# Designing a minibinder against a DUF3168 protein

Our target is a DUF3168 domain-containing protein.

Here is its sequence: MSNQAIAAALAQRLALLNLPTAYENAPFTPVAGQTFIAENFLPVATQAVGIASNSSDNFGGIYQVTVHAPTGSTKGAGYAMAKQVQDHFPRGLVLTYQGQPVTIMQSSQGPSFTDGDRWLVPVSINYRGFA

And here is our starting minibinder: SDAEIERKTNEFIDKHNVVDILKEAGGSADVLIFLLIKFIKENKVGPREFLYYMRIFFKVVLERVKEKYPDDPELIRRVEENAQKIIDILEAAQ

Backbone model:
Amino acid sequence: MSNQAIAAALAQRLALLNLPTAYENAPFTPVAGQTFIAENFLPVATQAVGIASNSSDNFGGIYQVTVHAPTGSTKGAGYAMAKQVQDHFPRGLVLTYQGQPVTIMQSSQGPSFTDGDRWLVPVSINYRGFA
Amino acid sequence: SDAEIERKTNEFIDKHNVVDILKEAGGSADVLIFLLIKFIKENKVGPREFLYYMRIFFKVVLERVKEKYPDDPELIRRVEENAQKIIDILEAAQ
């Protein structure tokens, strides 16, 4: 089990939405006026020593997908895209990458806020990995 | 050290107007997570140090919210509660 496999499972799931997406650590240049989503995988330390079954059962964390909408656009469009992302990661969904299961424990949508020339709407996805 | 992380957090808060973003967002847990991720990435904090940085980050953010908006107890309560929820989720994942 690795954080790389978990991140890959989540990113593959996100890609199925076919939305303009800024993937973490990959180049992305938005078109002017384009609404896009950006993923961030919050790093989680794994247990380095101890019982292997305990270590496997504690792979979890937060995957955040944030909608970036132009400030000239309606907030409704941004919230709709955030809902689309949230609904795509429902509680109980199990993802698999190279035999590694990742379970969605909860997803939530935060309020919009301003960052530069864009409205942002964060969608937080709490997951667990099992090996 | 604690003092170094506190200094970095205060610089981050000033640079990104963190307290006013939280006021606008009503102390949302999702927005706190967004800010935490941004802080961690800008300071290149690794997985081994992450929980230590996170606890100090939320402590300093809460102190700055109390300082700027002392007359908004609901904001203070939500930031404190939501920061603790995030800590609980991420520490349980260990």

Every structure and binding effect we discuss is a prediction, and none has been measured.

## 1. Pro47, Ile89 and Ala92

We begin by changing the binder's Pro47 to Val, Ile89 to Gln and Ala92 to Trp. Pro47, in helix 4, rests on target Pro43 and Ala45. In helix 5, Ile89 lies against target Ile62, and Ala92 grazes target Asn58.

Relative to the starting design, these changes make a better predicted binder. Val47 keeps Ala45, Gln89 brushes target Gln106 and Asn126, and Trp92 leans on target Arg128. That new packing may help, but we cannot divide the credit. This candidate becomes the parent, the best design so far, on which we build.

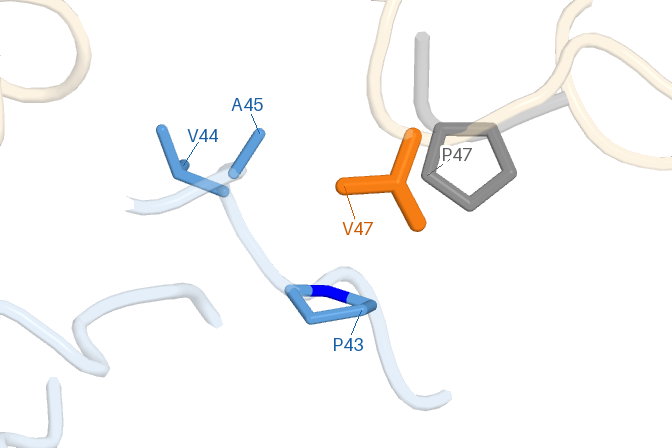
Pro47 to Val, with the old side chain gray, the new one orange, and target Pro43, Val44 and Ala45 blue. Dashes in these pictures mark polar contacts in a single prediction; only those that persist from model to model count as bonds in the text.

## 2. Ile33, Gln89 and Leu90

Next come Ile33 to Leu, Gln89 to Met and Leu90 to Trp. Ile33, in helix 3, touches target Ile62. Gln89 has only glancing contacts, while Leu90 meets target Val44 and Ile62.

On this prediction, binding would be much weaker. Yet all three new residues touch Ile62, and Trp90 also reaches target Leu42 and Val44. The contacts don't explain the loss, though tryptophan may be too bulky here. We keep the parent.

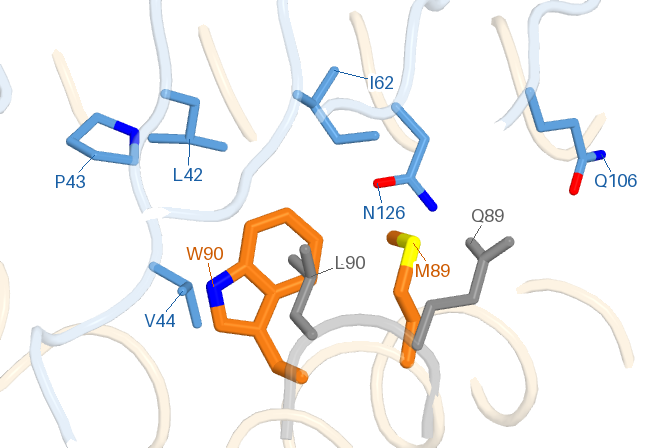
Leu90 to Trp and Gln89 to Met, near target Leu42, Val44 and Ile62.

## 3. Asp30, Ile33 and Leu36

Consider Asp30 to Lys, Ile33 to Val and Leu36 to Met, all in helix 3. Asp30 hydrogen-bonds to target Ser108 and Ser124, and through its backbone to target Gln64. Ile33 sits on target Ile62, and Leu36 skims target Leu42.

Relative to the parent, predicted affinity is sharply lowered. The binder cannot be placed reliably, so we have no new contacts to read. Plausibly, a long, positive lysine is a poor substitute for a short carboxylate beside those serines. The parent stays.

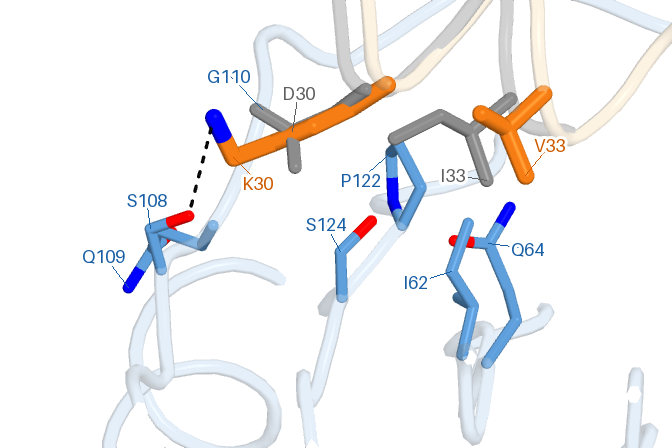
Asp30 to Lys and Ile33 to Val, with target Ile62, Ser108 and Ser124.

## 4. Ile21, Asp30 and Gln94

This candidate changes Ile21 to Ala, Asp30 to Ile and Gln94 to Thr. Ile21, in helix 2, rests on target Phe113, Asp30 holds the serines, and the terminal Gln94 hydrogen-bonds to the backbone of target Ala45.

The combination appears highly detrimental to modelled binding, and we set it aside. Ala21 hardly reaches Phe113, and Thr94 finds no lasting partner. Ile30 occupies the aspartate's site without its hydrogen bonds, which suggests that filling this space is not enough.

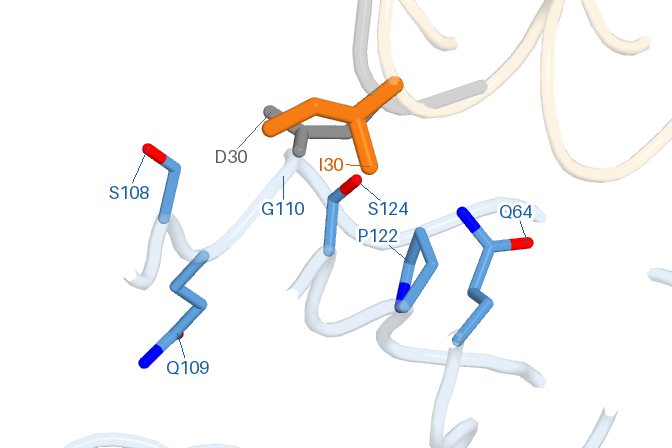
Asp30 to Ile, among target Ser108, Gly110, Pro122 and Ser124.

## 5. Glu24, Asp30 and Lys41

Here we have Glu24 to Asn, Asp30 to Gln and Lys41 to Tyr. The binder's Glu24, in helix 2, lies on target Phe113 and hydrogen-bonds to target Thr114. Asp30 engages the serines, and Lys41, in helix 3, forms a salt bridge with the target's own Glu24.

Now, when it comes to these changes, predicted binding gets far worse. Asn24 loses touch with the target, and Gln30 bonds to Ser108 but not Ser124. Tyr41 trades the salt bridge for hydrogen bonds to target Glu24 and Asn40. Any of these polar losses could matter. The parent stands.

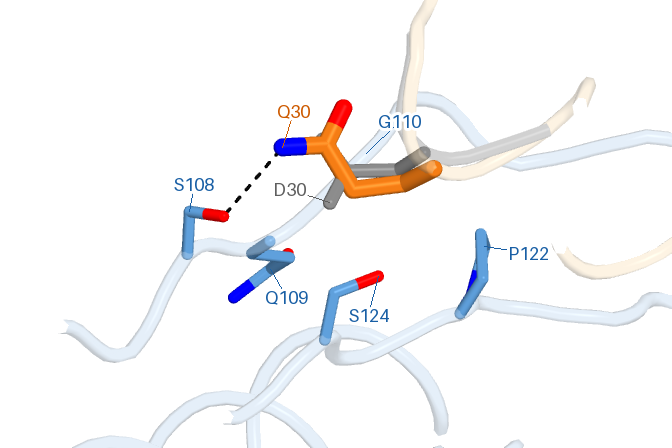
Asp30 to Gln, beside target Ser108, Gln109 and Ser124.

## 6. Val31, Phe34 and Ala93

Let's turn to Val31 to Asn, Phe34 to Val and Ala93 to Tyr. In helix 3, Val31 covers target Pro111 and Phe113, and Phe34 nestles against target Thr66, Phe113 and Leu120. Ala93, in helix 5, just reaches target Asn58.

These changes make a much poorer predicted binder than the parent, which we retain. Asn31 hydrogen-bonds to the Pro111 backbone, Val34 exchanges Leu120 for target Pro122, and Tyr93 holds on to nothing. The binder shifts, and its Glu24 lets go of Phe113 and Thr114. Removing hydrophobic bulk probably unsettles this patch.

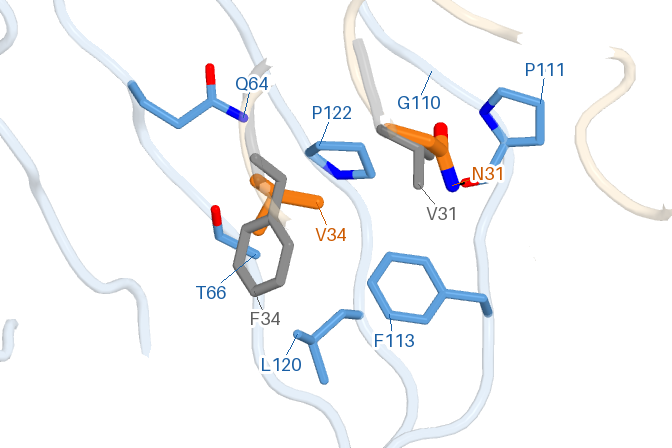
Phe34 to Val and Val31 to Asn, with target Thr66, Pro111, Phe113 and Leu120.

## 7. Phe50 and Ala93

Now take Phe50 to His and Ala93 to Val. Phe50, in helix 4, sits against target Leu42, and Ala93 still only grazes Asn58.

On this prediction, the pair would make binding stronger. His50 keeps Leu42, touches target Pro43 and hydrogen-bonds to its backbone. Val93 settles onto target Val44 and Gly60. A ring that can donate a hydrogen bond and a slightly larger hydrophobic group may both contribute. This is our new parent.

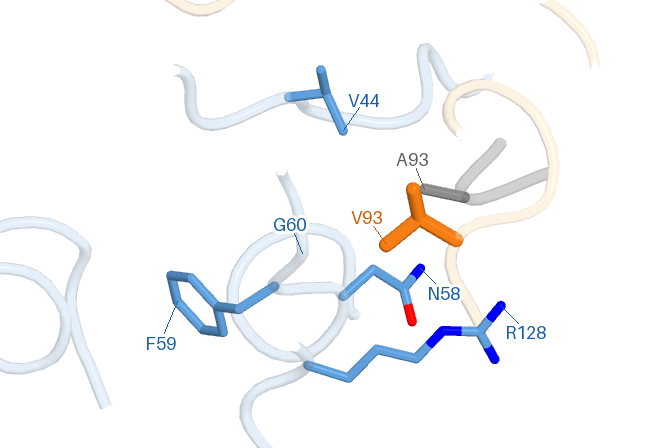
Ala93 to Val, near target Val44, Asn58 and Gly60.

## 8. Asn17, Leu51 and Trp92

Consider Asn17 to Gly, Leu51 to Ile and Trp92 to Ala. Asn17 is in a loop with no stable target contact. Leu51, in helix 4, touches target Val44, and Trp92 by now only brushes Arg128.

Relative to the parent, computed affinity is raised. Gly17 stays off the interface, Ile51 keeps Val44, and Ala92 skims Asn58, while binder Val47 regains a contact with Ala45. These small differences hardly explain the gain, but the tryptophan seems dispensable. We carry all three changes forward.

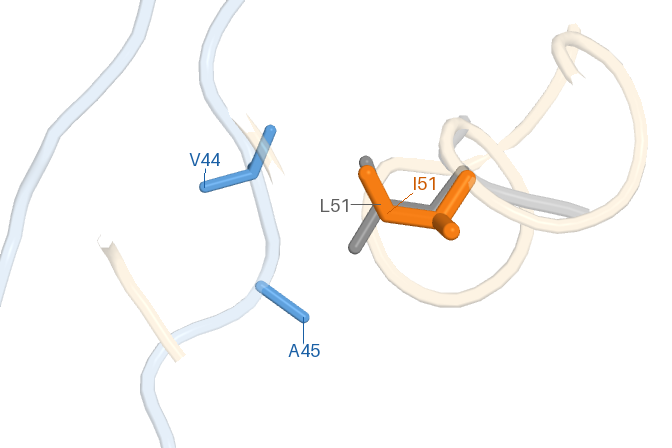
Leu51 to Ile, beside target Val44 and Ala45.

## 9. Ile33 and Leu36

Back in helix 3, we change Ile33 to Tyr and Leu36 to Met. In this parent they rest on target Ile62 and Leu42, respectively.

The pair appears detrimental to predicted binding, so we drop it. Both new residues keep those partners, but binder Leu90 loses Ile62, and binder Val47 and Val93 lose Val44. Perhaps the longer side chains disturb the packing around them.

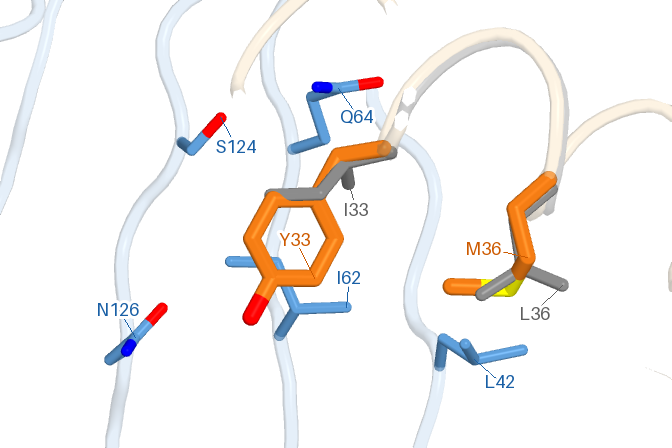
Ile33 to Tyr and Leu36 to Met, with target Leu42 and Ile62.

## 10. Val19, Ile37 and Gln89

Next are Val19 to Ala, Ile37 to Arg and Gln89 to Ile. Val19, in helix 2, is off the interface. Ile37, in helix 3, contacts target Asn40, Leu42 and Gln64, and Gln89 now hydrogen-bonds to target Asn126.

When it comes to this set, modelled binding gets worse. Ala19 remains uninvolved, and Ile89 cannot make the hydrogen bond. Arg37 pairs with target Glu24 and bonds to the backbone of target Phe41, while binder Lys41 loses those very interactions. The arginine seems merely to take over its neighbour's job. We stay with the parent.

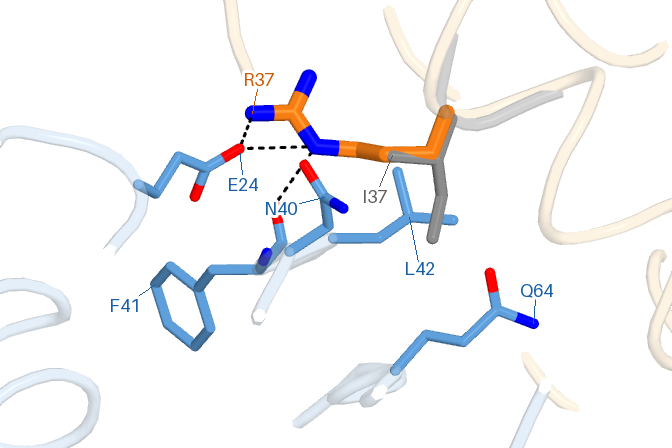
Ile37 to Arg, with target Glu24, Asn40, Phe41 and Leu42.

## 11. Ile21, Glu24 and Asp30

This candidate has Ile21 to Lys, Glu24 to Leu and Asp30 to Gln. The binder's Ile21 and Glu24 share target Phe113, Glu24 also bonds to Thr114, and Asp30 bridges the serines.

Relative to the parent, the changes make a poorer predicted binder, and none is kept. Lys21 retains Phe113 and adds a salt bridge to target Asp115. But Leu24 disengages, and Gln30 again misses Ser124. The new charge pair apparently cannot cover those losses.

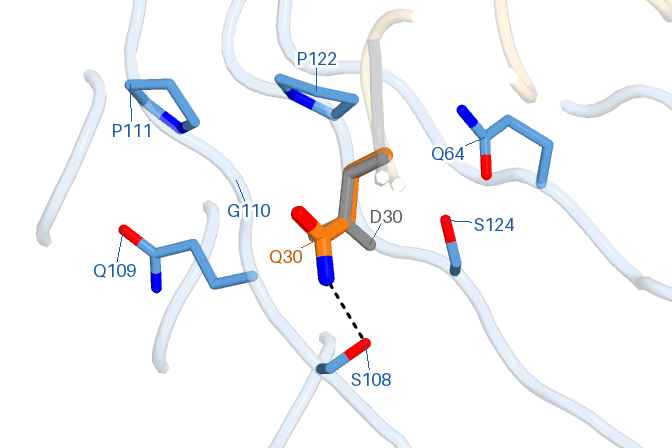
Asp30 to Gln, among target Gln64, Ser108, Pro122 and Ser124.

## 12. Ile21, Asp30 and Phe34

Suppose we change Ile21 to Leu, Asp30 to Gln and Phe34 to Tyr. Ile21 and Phe34 both touch target Phe113, with Phe34 also on Thr66 and Leu120, and Asp30 sits at the serines.

On this prediction, binding would be far weaker. Leu21 and Tyr34 preserve their packing, and Tyr34 adds a hydrogen bond to target Asp115. However, Gln30 lacks the Ser124 bond, and binder Lys41 loses its salt bridge and its bond to Phe41, which may together outweigh the addition. The parent remains.

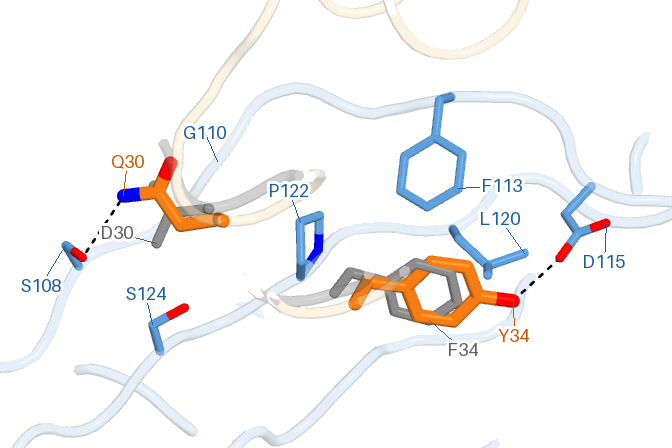
Asp30 to Gln and Phe34 to Tyr, with target Ser108, Phe113, Asp115 and Ser124.

## 13. His50, Val93 and Gln94

Consider His50 to Phe, Val93 to Thr and Gln94 to Ala. His50 touches target Leu42 and bonds to Pro43, Val93 covers target Val44 and Gly60, and Gln94 brushes target Ala45 and Gln47.

Expected affinity is greatly lowered, so we keep the parent. Phe50 touches Leu42 and Val44 but cannot bond to Pro43, Thr93 retains only Gly60, and Ala94 makes just faint contacts. This fits the idea that histidine, valine or both were helping.

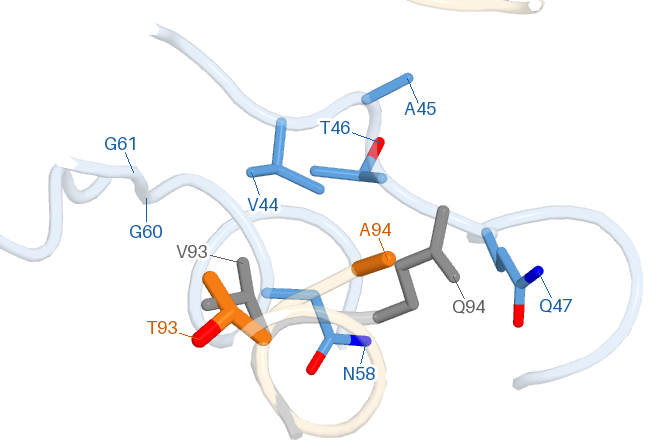
Val93 to Thr and Gln94 to Ala, near target Val44, Ala45, Asn58 and Gly60.

## 14. Ile37, His50 and Gln89

Here the changes are Ile37 to Ser, His50 to Tyr and Gln89 to Glu. Ile37 spans target Asn40, Leu42 and Gln64, His50 holds target Leu42 and Pro43, and Gln89 bonds to target Asn126.

The set appears detrimental to computed binding and is left behind. Tyr50 and Glu89 preserve the hydrogen bonds, but Ser37 reaches only Asn40. Tyr50 and binder Ile40 also come off Leu42, so uncovering that leucine is a likely cost.

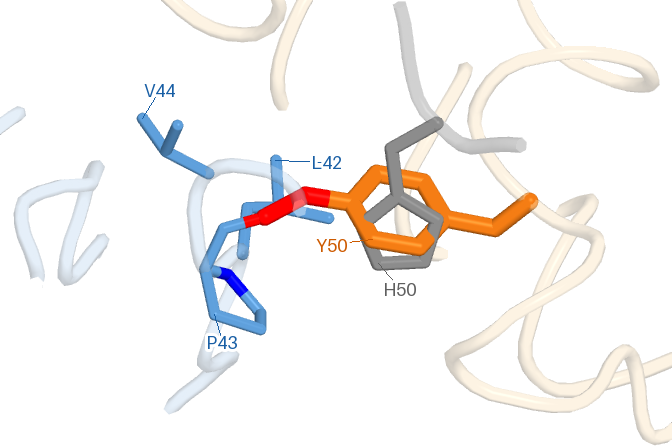
His50 to Tyr, beside target Leu42, Pro43 and Val44.

## 15. Glu24 and Ile40

We move to Glu24 to Ile and Ile40 to Phe. Binder Glu24 lies on target Phe113 and hydrogen-bonds to both the side chain and backbone of Thr114. Ile40, in helix 3, touches target Leu42.

Now, with this pair, predicted binding gets worse. Phe40 keeps Leu42, but Ile24 makes no lasting contact, just as with asparagine and leucine. The site probably needs glutamate's combination of reach and hydrogen-bond acceptors. The parent is unchanged.

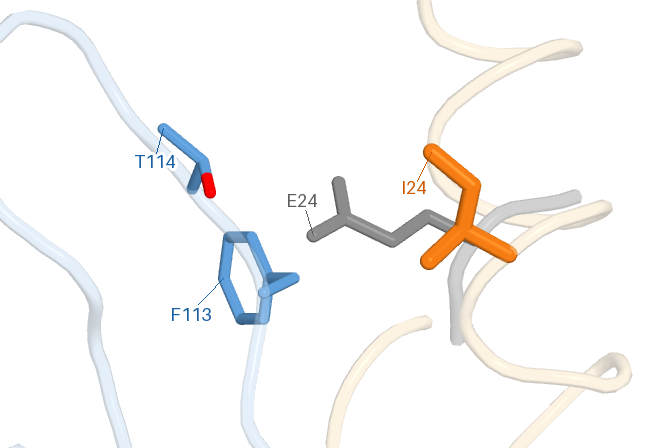
Glu24 to Ile in the binder, beside target Phe113 and Thr114.

## 16. Ile40, Val47 and Leu90

Take Ile40 to Gly, Val47 to Ile and Leu90 to Ile. Ile40 rests on target Leu42, Val47 on target Pro43, Val44 and Ala45, and Leu90 on target Val44, Gly61 and Ile62.

Relative to the parent, these changes make a much poorer predicted binder. Gly40 and Ile47 lose contact, and Ile90 touches Leu42 and Val44 but leaves Gly61 and Ile62. The binder shifts, and its Lys41 salt bridge breaks. Glycine may loosen the helix as well as remove packing, though its effect is not isolated. We keep the parent.

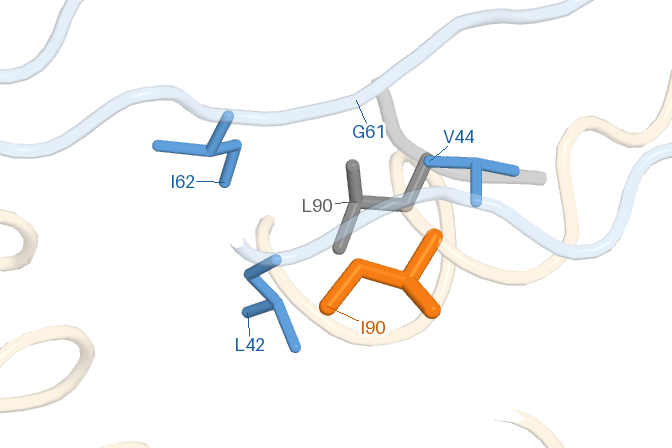
Leu90 to Ile, with target Leu42, Val44, Gly61 and Ile62.

## What this target wants

Our best design is candidate 8, predicted to bind far better than the start, with a confidently modelled interface. It carries Asn17 to Gly, Pro47 to Val, Phe50 to His, Leu51 to Ile, Ile89 to Gln and Ala93 to Val.

Here is its sequence: SDAEIERKTNEFIDKHGVVDILKEAGGSADVLIFLLIKFIKENKVGVREHIYYMRIFFKVVLERVKEKYPDDPELIRRVEENAQKIIDQLEAVQ

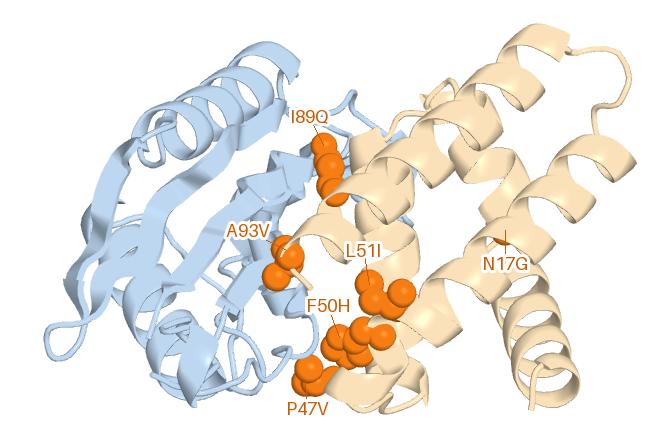
The whole final complex, with the target pale blue, the binder pale orange, and side chains that differ from the start as orange spheres.

Because changes always came in groups, our lessons about single positions are inferences. The predictions favor a short carboxylate at binder position 30, facing target Ser108 and Ser124, and glutamate at 24, reaching target Thr114. Every candidate that replaces either one falls behind. They also favor lysine at 41, opposite target Glu24.

Around these polar anchors, they favor well-fitted hydrophobic side chains. Binder Ile21, Val31 and Phe34 surround target Phe113, while Leu36, Ile37 and Ile40 cover target Leu42. Binder Ile33 and Leu90 meet target Ile62, and Val47, Ile51 and Val93 gather around target Val44. Histidine at 50 offers both packing and a hydrogen bond to the target's backbone.

On these predictions, we should avoid shrinking positions 34, 37 and 40, putting large aromatics at 33 or 90, and gaining a new polar contact at the expense of an established one.